# Shaping an antibody interface with the chaperone NapD

The target is the chaperone NapD from Enterobacterales: MSNEMWHVCGLVVQAKPEAVPAVAEALAAMPETEVAATEQEKGKLVVVMQSEDSNALLDRIESARNVAGVLAVSLVYHQQDEQGEDTP

The starting antibody Fv, with its heavy chain (HC) and light chain (LC) each numbered sequentially, is: VH: QVQLVQSGAEVKKPGSSVKVSCKASGGDEDPLRMHWVRQAPGQGLEWMGIIIFLVDKAYYNQRFKGRVTITADESTSTAYMELSSLRSEDTAVYYCARNPLGLIMAPLLDVWGQGTLVTVSS VL: DIVMTQTPLSLSVTPGQPASISCRSSQSVVFGNRPTFLHWYLQKPGQSPQLLIYEVSNRFSGVPDRFSGSGSGTDFTLKISRVEAEDVGVYYCMQSLRLPLTFGQGTKLEIK

Predicted complex (target, then binder):
């Protein structure tokens, strides 16, 4: 049996206010990536990413840093969850 | 250049609650999130939780089992930590601490408030 | 929870001599194949903690080069090459890979 190692991370993204819509669209287009909230006037986004592979997740975070208009990306949390065989 | 200024010391009775505030000021950008850490006299540091300002969502250390409520007021750049059902063991200095923005991805506590002493005495 | 264990818990050092503090994590604190989320803080007497070293070995801004960090896997070390009077205080390692964030017990450094 191999339990899939499921990774979830929350990110905070700072962007130029005028870039927020384009940044949100670009981030939402990434695999297993959701833009959970935006506040355009303050240039803030909250993003959730998931993956079975922590290296893929790390690479995706780095790709987010390179999106045009993004000023900063930082991790809020990282959770690792094994989907157990005991789930009813 | 960001500064975190906390509310003043408090003396509380067992069974009551305390709410400590932490206001971020300085710098050009609003805070995005804030951590809370406490330190009992002569003891080490204990992480209590984090609030994400934009979504007003908090994550807690399970050790406190629902006695801690962390909230934020984004309009004033202020975070709050409320600890209920106080016991003498909750006597501690309570700190807020900021996570940096920029190139460092790891959660870090780079700027700390001055600390708020909460004394619980019967 | 990832448990962080520091040794020693207390040390007395003659000024000008080196000091070394060990930190061991109960689990890996590496995110994927790159960053290691292991950090060091110093709390000087009567002060708030301050960040000293982040991601194992990077000195934070303003930290003297006599401080260095090293380690890998679950074993990490903070070294002070020549202890000065201003270095007194309690040193903490901290992991930030998983919530809850956890600190070591602290190592009190004193001058003898």
């Amino acid at each position: 049996m191999s339990n899939e190692m499921w990774h979830v991370c929350g990110l905070v993204v700072q962007a130029k206010p005028e870039a927020v819509p384009a940044v949100a669209e670009a981030l939402a287009a990434m695999p297993e990536t959701e833009v959970a909230a935006t506040e355009q006037e303050k240039g803030k986004l909250v993003v959730v990413m998931q993956s079975e592979d922590s290296n893929a997740l790390l690479d995706r975070i780095e790709s987010a840093r390179n999106v045009a208009g993004v000023l900063a990306v930082s991790l809020v949390y990282h959770q690792q969850d094994e989907q157990g065989e005991d789930t009813p | 250049q960001v500064q975190l200024v906390q509310s003043g010391a408090e003396v509380k009775k067992p069974g009551s609650s305390v709410k400590v505030s932490c206001k971020a000021s300085g710098g050009d950008e609003d805070p995005l999130r804030m951590h809370w850490v406490r330190q009992a006299p002569g003891q080490g540091l204990e992480w209590m939780g984090i609030i994400i300002f934009l979504v007003d969502k908090a994550y807690y250390n399970q050790r406190f089992k629902g006695r801690v409520t962390i909230t934020a007021d984004e309009s004033t750049s202020t975070a709050y930590m409320e600890l209920s059902s106080l016991r003498s063991e909750d006597t501690a200095v309570y700190y807020c601490a900021r996570n940096p923005l920029g190139l460092i991805m790891a959660p870090l506590l780079d700027v700390w408030g001055q600390g708020t002493l909460v004394t619980v005495s019967s | 929870d990832i448990v962080m264990t520091q040794t020693p818990l207390s040390l007395s050092v003659t000024p000008g001599q080196p000091a070394s503090i060990s930190c061991r994590s109960s689990q890996s604190v590496v995110f994927g194949n790159r960053p290691t989320f292991l950090h060091w803080y110093l709390q000087k007497p009567g002060q708030s903690p301050q960040l000293l070293i982040y991601e194992v070995s990077n000195r934070f801004s303003g930290v003297p080069d006599r401080f260095s960090g090293s380690g890998s896997g679950t074993d990490f070390t903070l070294k002070i090459s020549r202890v000065e009077a201003e270095d007194v205080g309690v040193y903490y390692c901290m992991q930030s890979l998983r919530l809850p964030l956890t600190f070591g017990q602290g190592t009190k450094l004193e001058i003898k």

All structures here are computed, and the effect of each substitution is inferred from the predicted interface rather than measured.

## LC CDR1 and the HC loops

What happens when LC P35Y replaces a proline in CDR1 with tyrosine? The modelled interaction gets much stronger. The starting design has no reliable pose, whereas this mutant docks with LC Tyr35 against target Leu58 and hydrogen-bonded to Glu62 and Arg65 on the same helix. The gain could come from these contacts or from releasing proline's constraint on the backbone. This mutant becomes the incumbent, the best design so far, on which further substitutions are made.

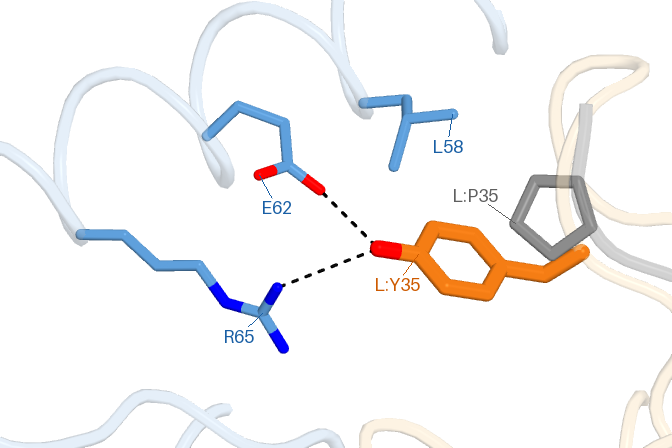
LC P35Y beside target Leu58, Glu62 and Arg65, with the old side chain in gray, the new one in orange and target residues in blue. In every panel, a dashed line is a polar contact in that particular model; a bond that most other predictions lack is treated as absent in the text.

Does it matter if HC L54M exchanges a CDR2 leucine for methionine? The substitution is predicted to be harmless, and the incumbent stays. Both side chains lie against target Ala37, Thr38, Glu39, Lys44, Leu45 and Val46. This patch of strands seems to accept either a branched or a straight nonpolar side chain of about this size.

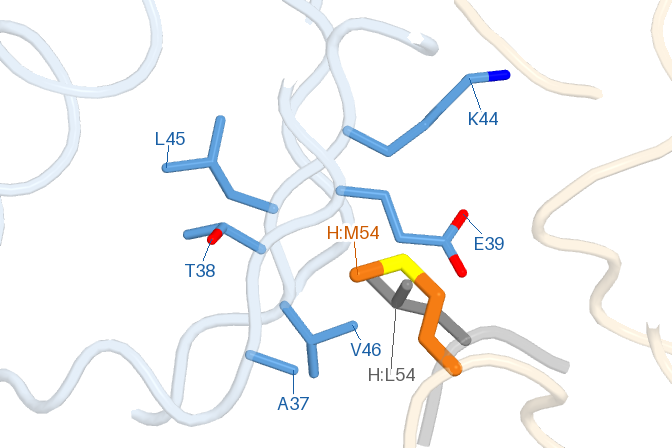
HC L54M with target Ala37, Thr38, Glu39, Lys44, Leu45 and Val46.

How does CDR3 respond to HC P107F? The predicted effect is strongly negative. In the incumbent, HC Pro107 rests on target Leu75, while the mutant cannot be placed reliably. Phenylalanine is also nonpolar, so the likely problem is its bulk or the loss of a loop shape that proline holds.

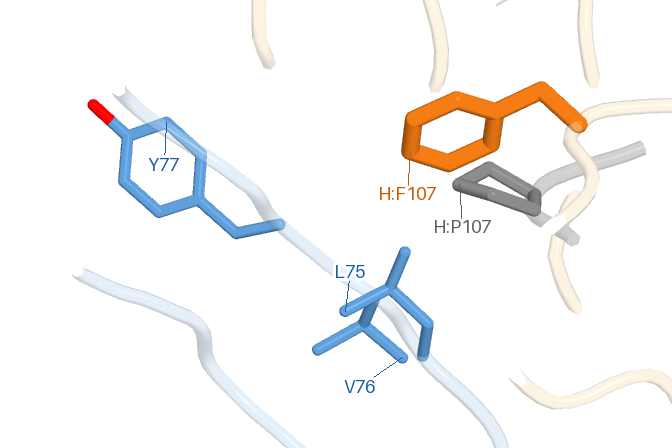
HC P107F with target Leu75, Val76 and Tyr77.

What follows from combining HC I52R and Y59P in CDR2 with HC L101N in CDR3? The set is predicted to weaken binding, and the pose shifts. HC Arg52 keeps isoleucine's contact with target Val76 and adds hydrogen bonds to the backbones of Val76 and Thr87. However, HC Pro59 gives up tyrosine's packing against target Tyr77, while HC position 101 remains peripheral. No single substitution can be blamed, but new hydrogen bonds evidently do not guarantee a gain.

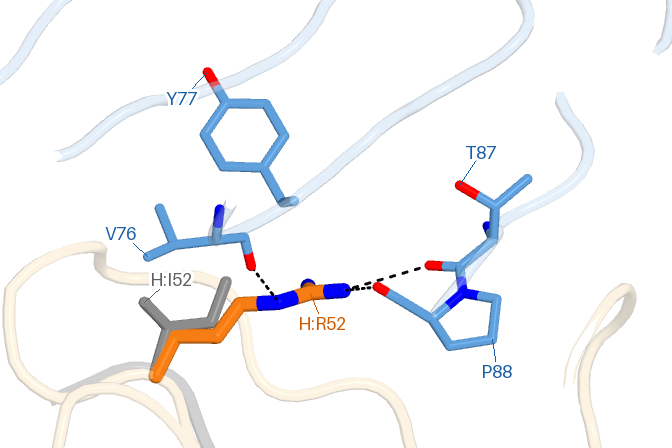
HC I52R with target Val76, Tyr77, Thr87 and Pro88, the old binder laid onto the new pose.

## The NapD helix around Leu58

What does a negative charge in CDR1, introduced by LC Y35E, do? The modelled interaction stays about the same, and tyrosine is retained. LC Glu35 still packs against target Leu58, but it loses the hydrogen bonds to target Glu62 and Arg65 and sits near the like charge of Glu62. Those bonds therefore look dispensable, and the earlier gain may owe more to removing proline.

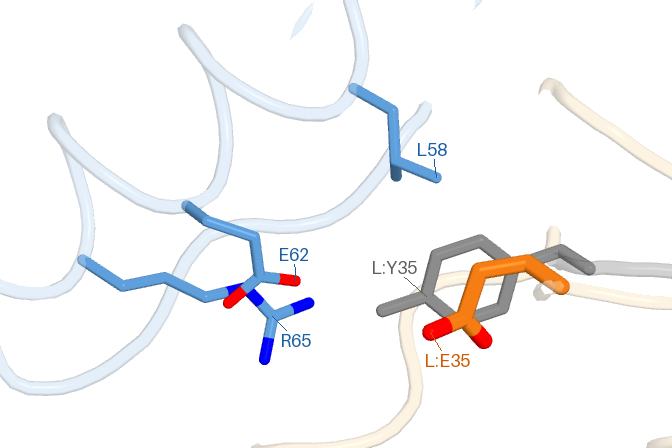
LC Y35E with target Leu58, Glu62 and Arg65.

And if LC F31N puts a small amide in place of an aromatic ring in the same loop? This is expected to reduce affinity sharply. LC Phe31 packs against target Ser54, Ile61 and His78, bridging the helix and a strand, and with asparagine no dependable pose emerges. A short polar side chain probably cannot fill that space.

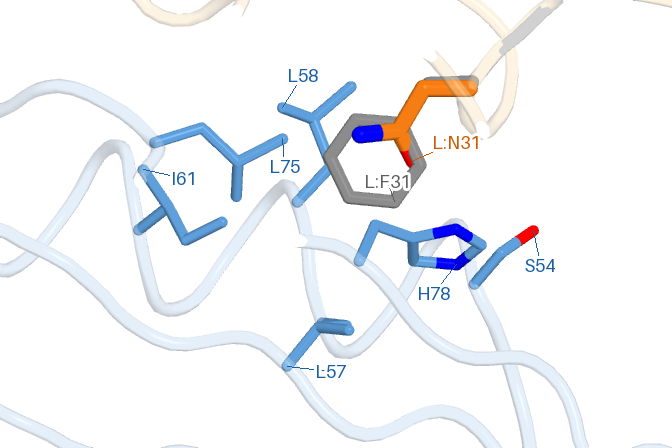
LC F31N laid onto the earlier pose, with target Ser54, Leu57, Leu58, Ile61, Leu75 and His78.

## The NapD strands and their borders

What comes of shortening a CDR1 side chain with HC L32V? The predicted effect is neutral, so the incumbent stands. HC Val32 keeps leucine's contact with target Val12 and also meets Lys44. The smaller hydrophobic group seems sufficient, though the added contact brings no evident benefit.

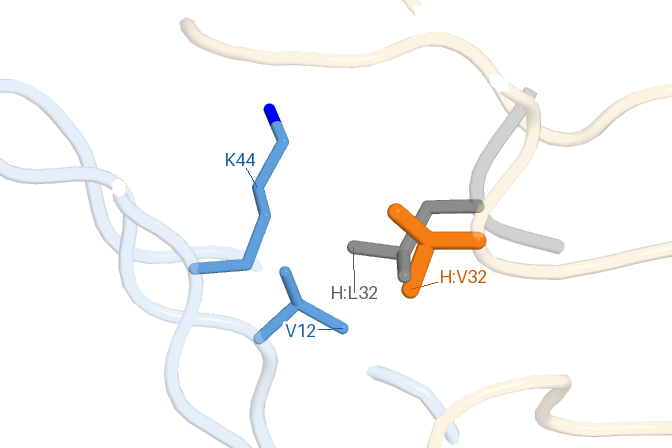
HC L32V with target Val12 and Lys44.

Does moving a side-chain branch, through HC L103I in CDR3, make a difference? Predicted binding is essentially unchanged. HC Leu103 lies against target Ala72, whereas isoleucine only grazes Ala72 and Arg65. Loosening this contact has no clear cost, which suggests that it contributes little. Leucine stays in the incumbent.

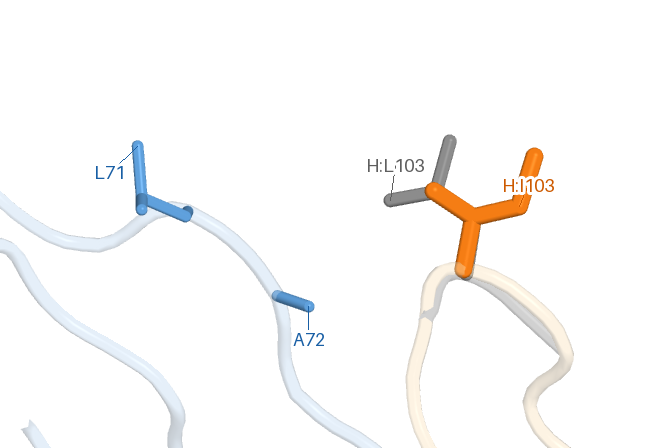
HC L103I with target Leu71 and Ala72.

How does a mutant carrying HC L54A, HC M105W and LC R34H fare? The combination is predicted to be harmful. HC Ala54 retains only target Lys44 from leucine's broad patch, and LC His34 keeps target Leu58 but loses arginine's salt bridge to Glu62. In CDR3, HC Trp105 preserves the backbone hydrogen bond with target Leu75, yet lacks methionine's contact with Ile61. Any of these losses could contribute.

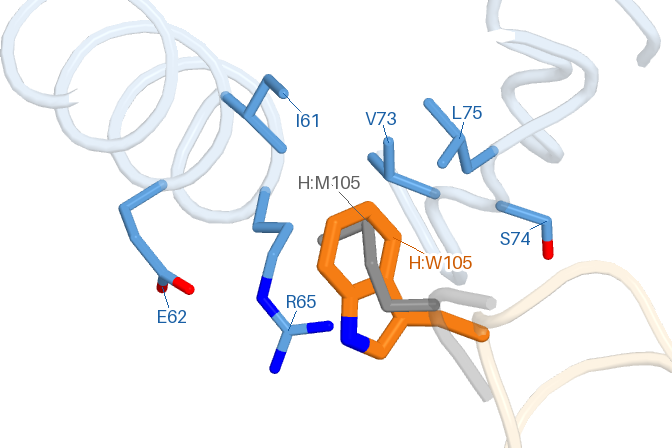
HC M105W with target Ile61, Glu62, Arg65, Val73, Ser74 and Leu75.

What if HC L32H brings a polar ring into CDR1? It is predicted to be harmless, without displacing the incumbent. Leucine's contact with target Val12 disappears, and histidine finds no consistent partner. Together with the valine result, this suggests that HC position 32 carries little of the interface.

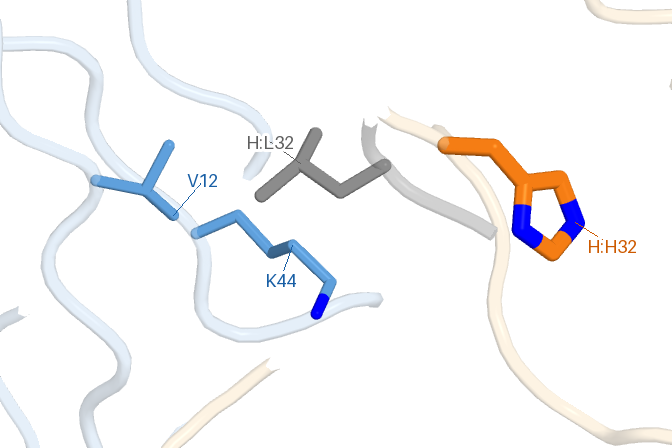
HC L32H with target Val12 and Lys44.

What is the joint effect of HC V55F, LC G32Y and LC L99S? The modelled interaction gets much weaker, with no trustworthy pose. In the incumbent, HC Val55 in CDR2 contacts target Val46, LC Leu99 in CDR3 contacts target Tyr77, and LC Gly32 skims target Ser54, Asn55 and Leu58. The new rings may crowd the interface, and serine may sacrifice nonpolar packing, but these causes cannot be separated.

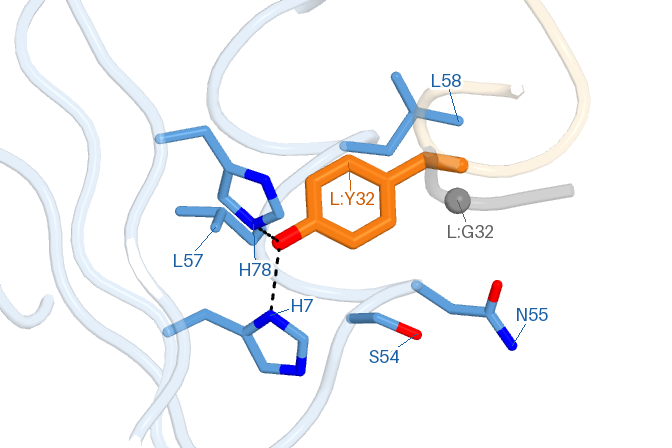
LC G32Y with target His7, Ser54, Asn55, Leu57, Leu58 and His78.

Does trading a CDR3 charge for an aromatic ring, with LC R98Y, change anything? Expected affinity stays about level, and arginine is kept. LC Arg98 only brushes target His78 and Gln80, while tyrosine packs against both and hydrogen-bonds to Gln80. The closer contacts would suggest a gain, so they do not explain this outcome.

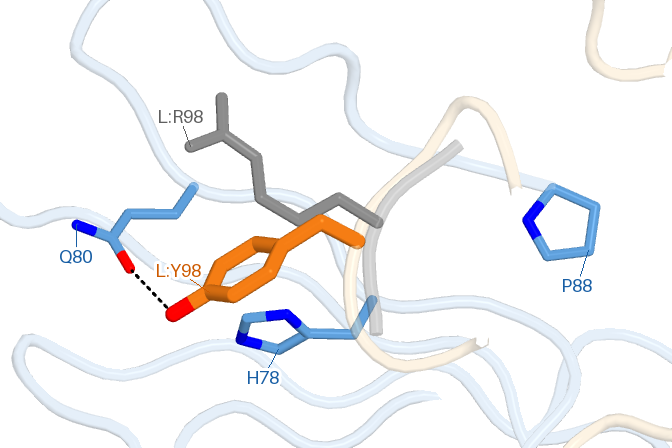
LC R98Y with target His78, Gln80 and Pro88.

What happens when HC M105N makes a CDR3 side chain shorter and polar? The substitution is predicted to weaken binding. HC Met105 packs against target Ile61 and Ser74 and shares a backbone hydrogen bond with Leu75. Asparagine exchanges all of these for a hydrogen bond to target Arg65. A flexible nonpolar chain appears better suited to spanning helix and strand.

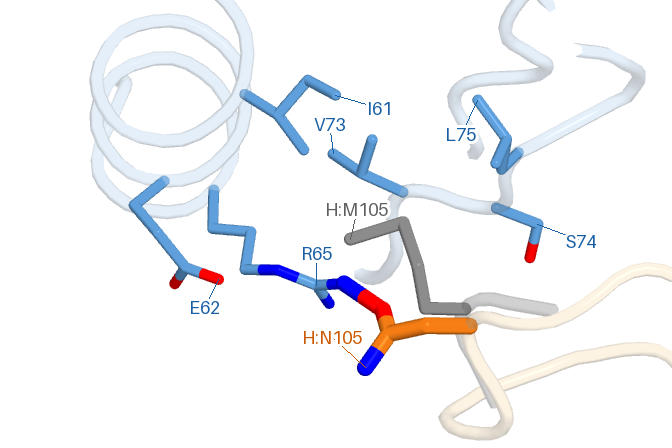
HC M105N with target Ile61, Glu62, Arg65, Val73, Ser74 and Leu75.

## HC CDR1 and its neighbors

How does the interface take HC R33V, which swaps a long, charged CDR1 residue for a compact nonpolar one? It is expected to enhance affinity greatly, and the mutant becomes the incumbent. HC Arg33 contacts target Val12 and Val76 and hydrogen-bonds to Ser74 and the Leu75 backbone. Valine keeps only the Val76 contact.

CDR3 adjusts as well. HC Gly102 gains a backbone hydrogen bond to target Ser74, HC Pro107 reaches target Val76, and HC Met105 gains target Leu58 while losing its backbone bond with Leu75. One plausible reading is that burying arginine's charge beside nonpolar residues costs more than its hydrogen bonds repay.

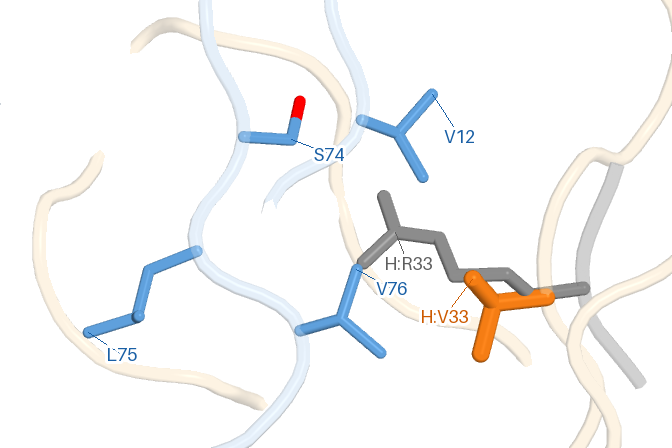
HC R33V with target Val12, Ser74, Leu75 and Val76.

Where do HC L32V, HC G102S and LC R34F together lead? Their predicted effect is neutral, leaving the incumbent in place. HC Val32 preserves the contacts with target Val12 and Lys44, and HC Ser102 preserves the backbone bond to target Ser74. LC Phe34 only grazes target Leu58 and loses arginine's links to the Asn55 backbone and to Asp59, its salt-bridge partner in this incumbent. Either those links are dispensable or gains elsewhere, such as a backbone bond from HC Leu103 to target Arg65, offset them.

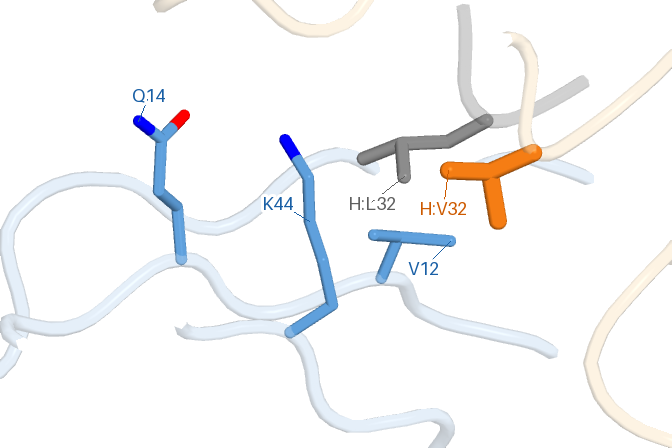
HC L32V with target Val12, Gln14 and Lys44.

## Loops across the helix and strands

What results from making HC L54F, LC F31V and LC R98H at once? The set is predicted to be very harmful. LC Phe31 now touches target Ser54, Leu58, Ile61 and His78, of which valine reaches only Leu58. HC Phe54 keeps leucine's patch except for target Ala37, and LC His98 contacts target Gln80 as arginine does. Losing the LC Phe31 ring is a likely cause, given the asparagine result, although this mutant does not isolate it.

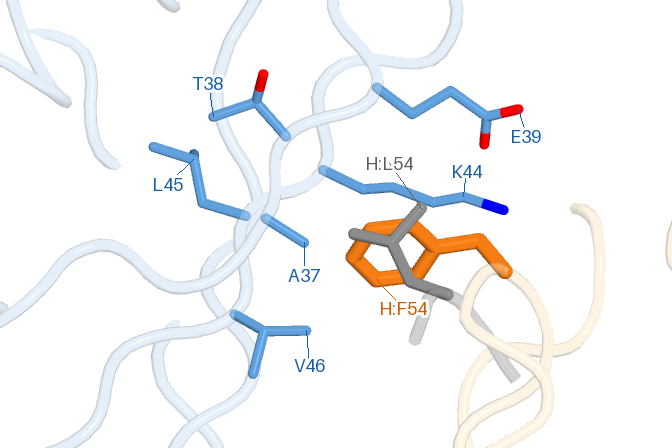
HC L54F with target Ala37, Thr38, Glu39, Lys44, Leu45 and Val46.

What if rings and leucines are exchanged through LC F31L, Y35L and L99F? The modelled interaction gets weaker. LC Leu31 holds target Ser54, Leu58 and His78 but misses Ile61. LC Leu35 keeps target Leu58 without the hydrogen bond to Glu62, and LC Phe99 keeps target Tyr77 and Gln79. HC Met105 also loses target Leu58, so thinner packing along the helix may be responsible, though the share of each substitution is unknown.

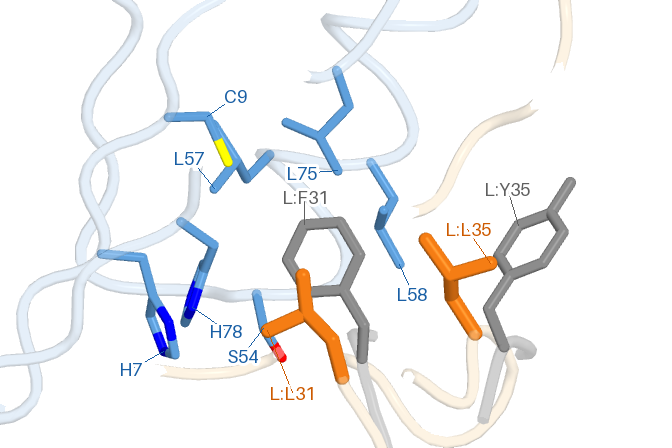
LC F31L and Y35L with target Cys9, Ser54, Leu57, Leu58, Leu75 and His78.

How does CDR3 behave with HC P100G, L103E and A106S? The combination is predicted to be helpful and becomes the incumbent. Direct contacts explain little: HC Gly100 grazes target Ser74 as proline does, and HC Ser106, like alanine, has no stable partner. HC Glu103 lightly touches target Arg65, where leucine has no lasting contact, so charge attraction may help. The effect could also be indirect, since HC Asp30 gains hydrogen bonds to target Gln14 and Lys44, and HC Pro31 takes over target Val12 from HC Leu32. The credit belongs to the set.

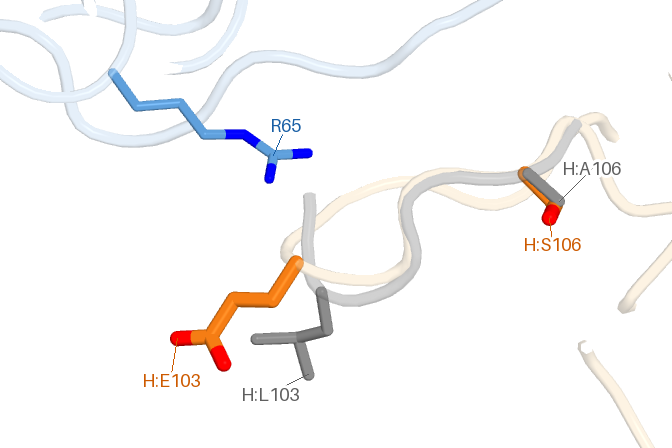
HC L103E and A106S with target Arg65.

## The whole interface

The best design overall carries LC P35Y with HC R33V, P100G, L103E and A106S. It has a confidently modelled interface and is predicted to bind far more strongly than the start.

Its sequence is: VH: QVQLVQSGAEVKKPGSSVKVSCKASGGDEDPLVMHWVRQAPGQGLEWMGIIIFLVDKAYYNQRFKGRVTITADESTSTAYMELSSLRSEDTAVYYCARNGLGEIMSPLLDVWGQGTLVTVSS VL: DIVMTQTPLSLSVTPGQPASISCRSSQSVVFGNRYTFLHWYLQKPGQSPQLLIYEVSNRFSGVPDRFSGSGSGTDFTLKISRVEAEDVGVYYCMQSLRLPLTFGQGTKLEIK

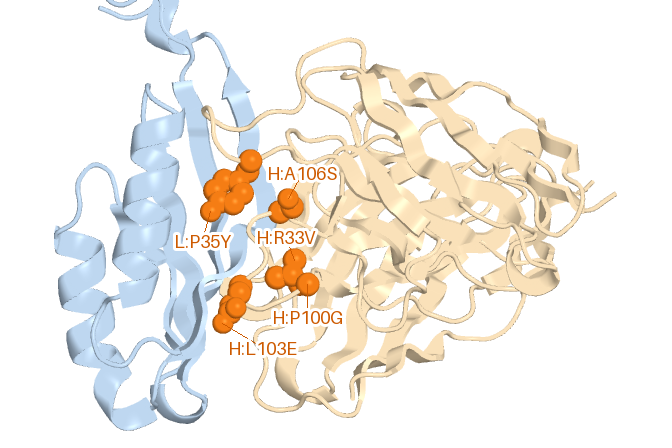
The final complex, with NapD in pale blue, the binder in pale orange and side chains that differ from the start as orange spheres.

The predictions favor a binder that covers NapD's strands and adjoining helix with nonpolar side chains of fitting size. Toward the helix around target Leu58, they favor an aromatic ring at LC position 31 and a flexible methionine at HC position 105. LC position 35 does far better with tyrosine or glutamate than with proline.

Along target Leu75, Val76 and Tyr77, the clearest preferences are compact valine at HC position 33 and proline at HC position 107. HC Ile52, HC Tyr59 and LC Leu99 extend that packing, though they are changed only in combinations. The patch from target Ala37 to Val46 accepts leucine or methionine at HC position 54, and HC Gly100, Glu103 and Ser106 are favored as a group.

HC position 32 and LC position 98 tolerate the alternatives tried, and extra contacts there bring no predicted gain. The substitutions to avoid are those that put arginine at HC position 33, a bulky ring at HC position 107, or a short polar side chain at LC position 31 or HC position 105, even where the change offers a new hydrogen bond.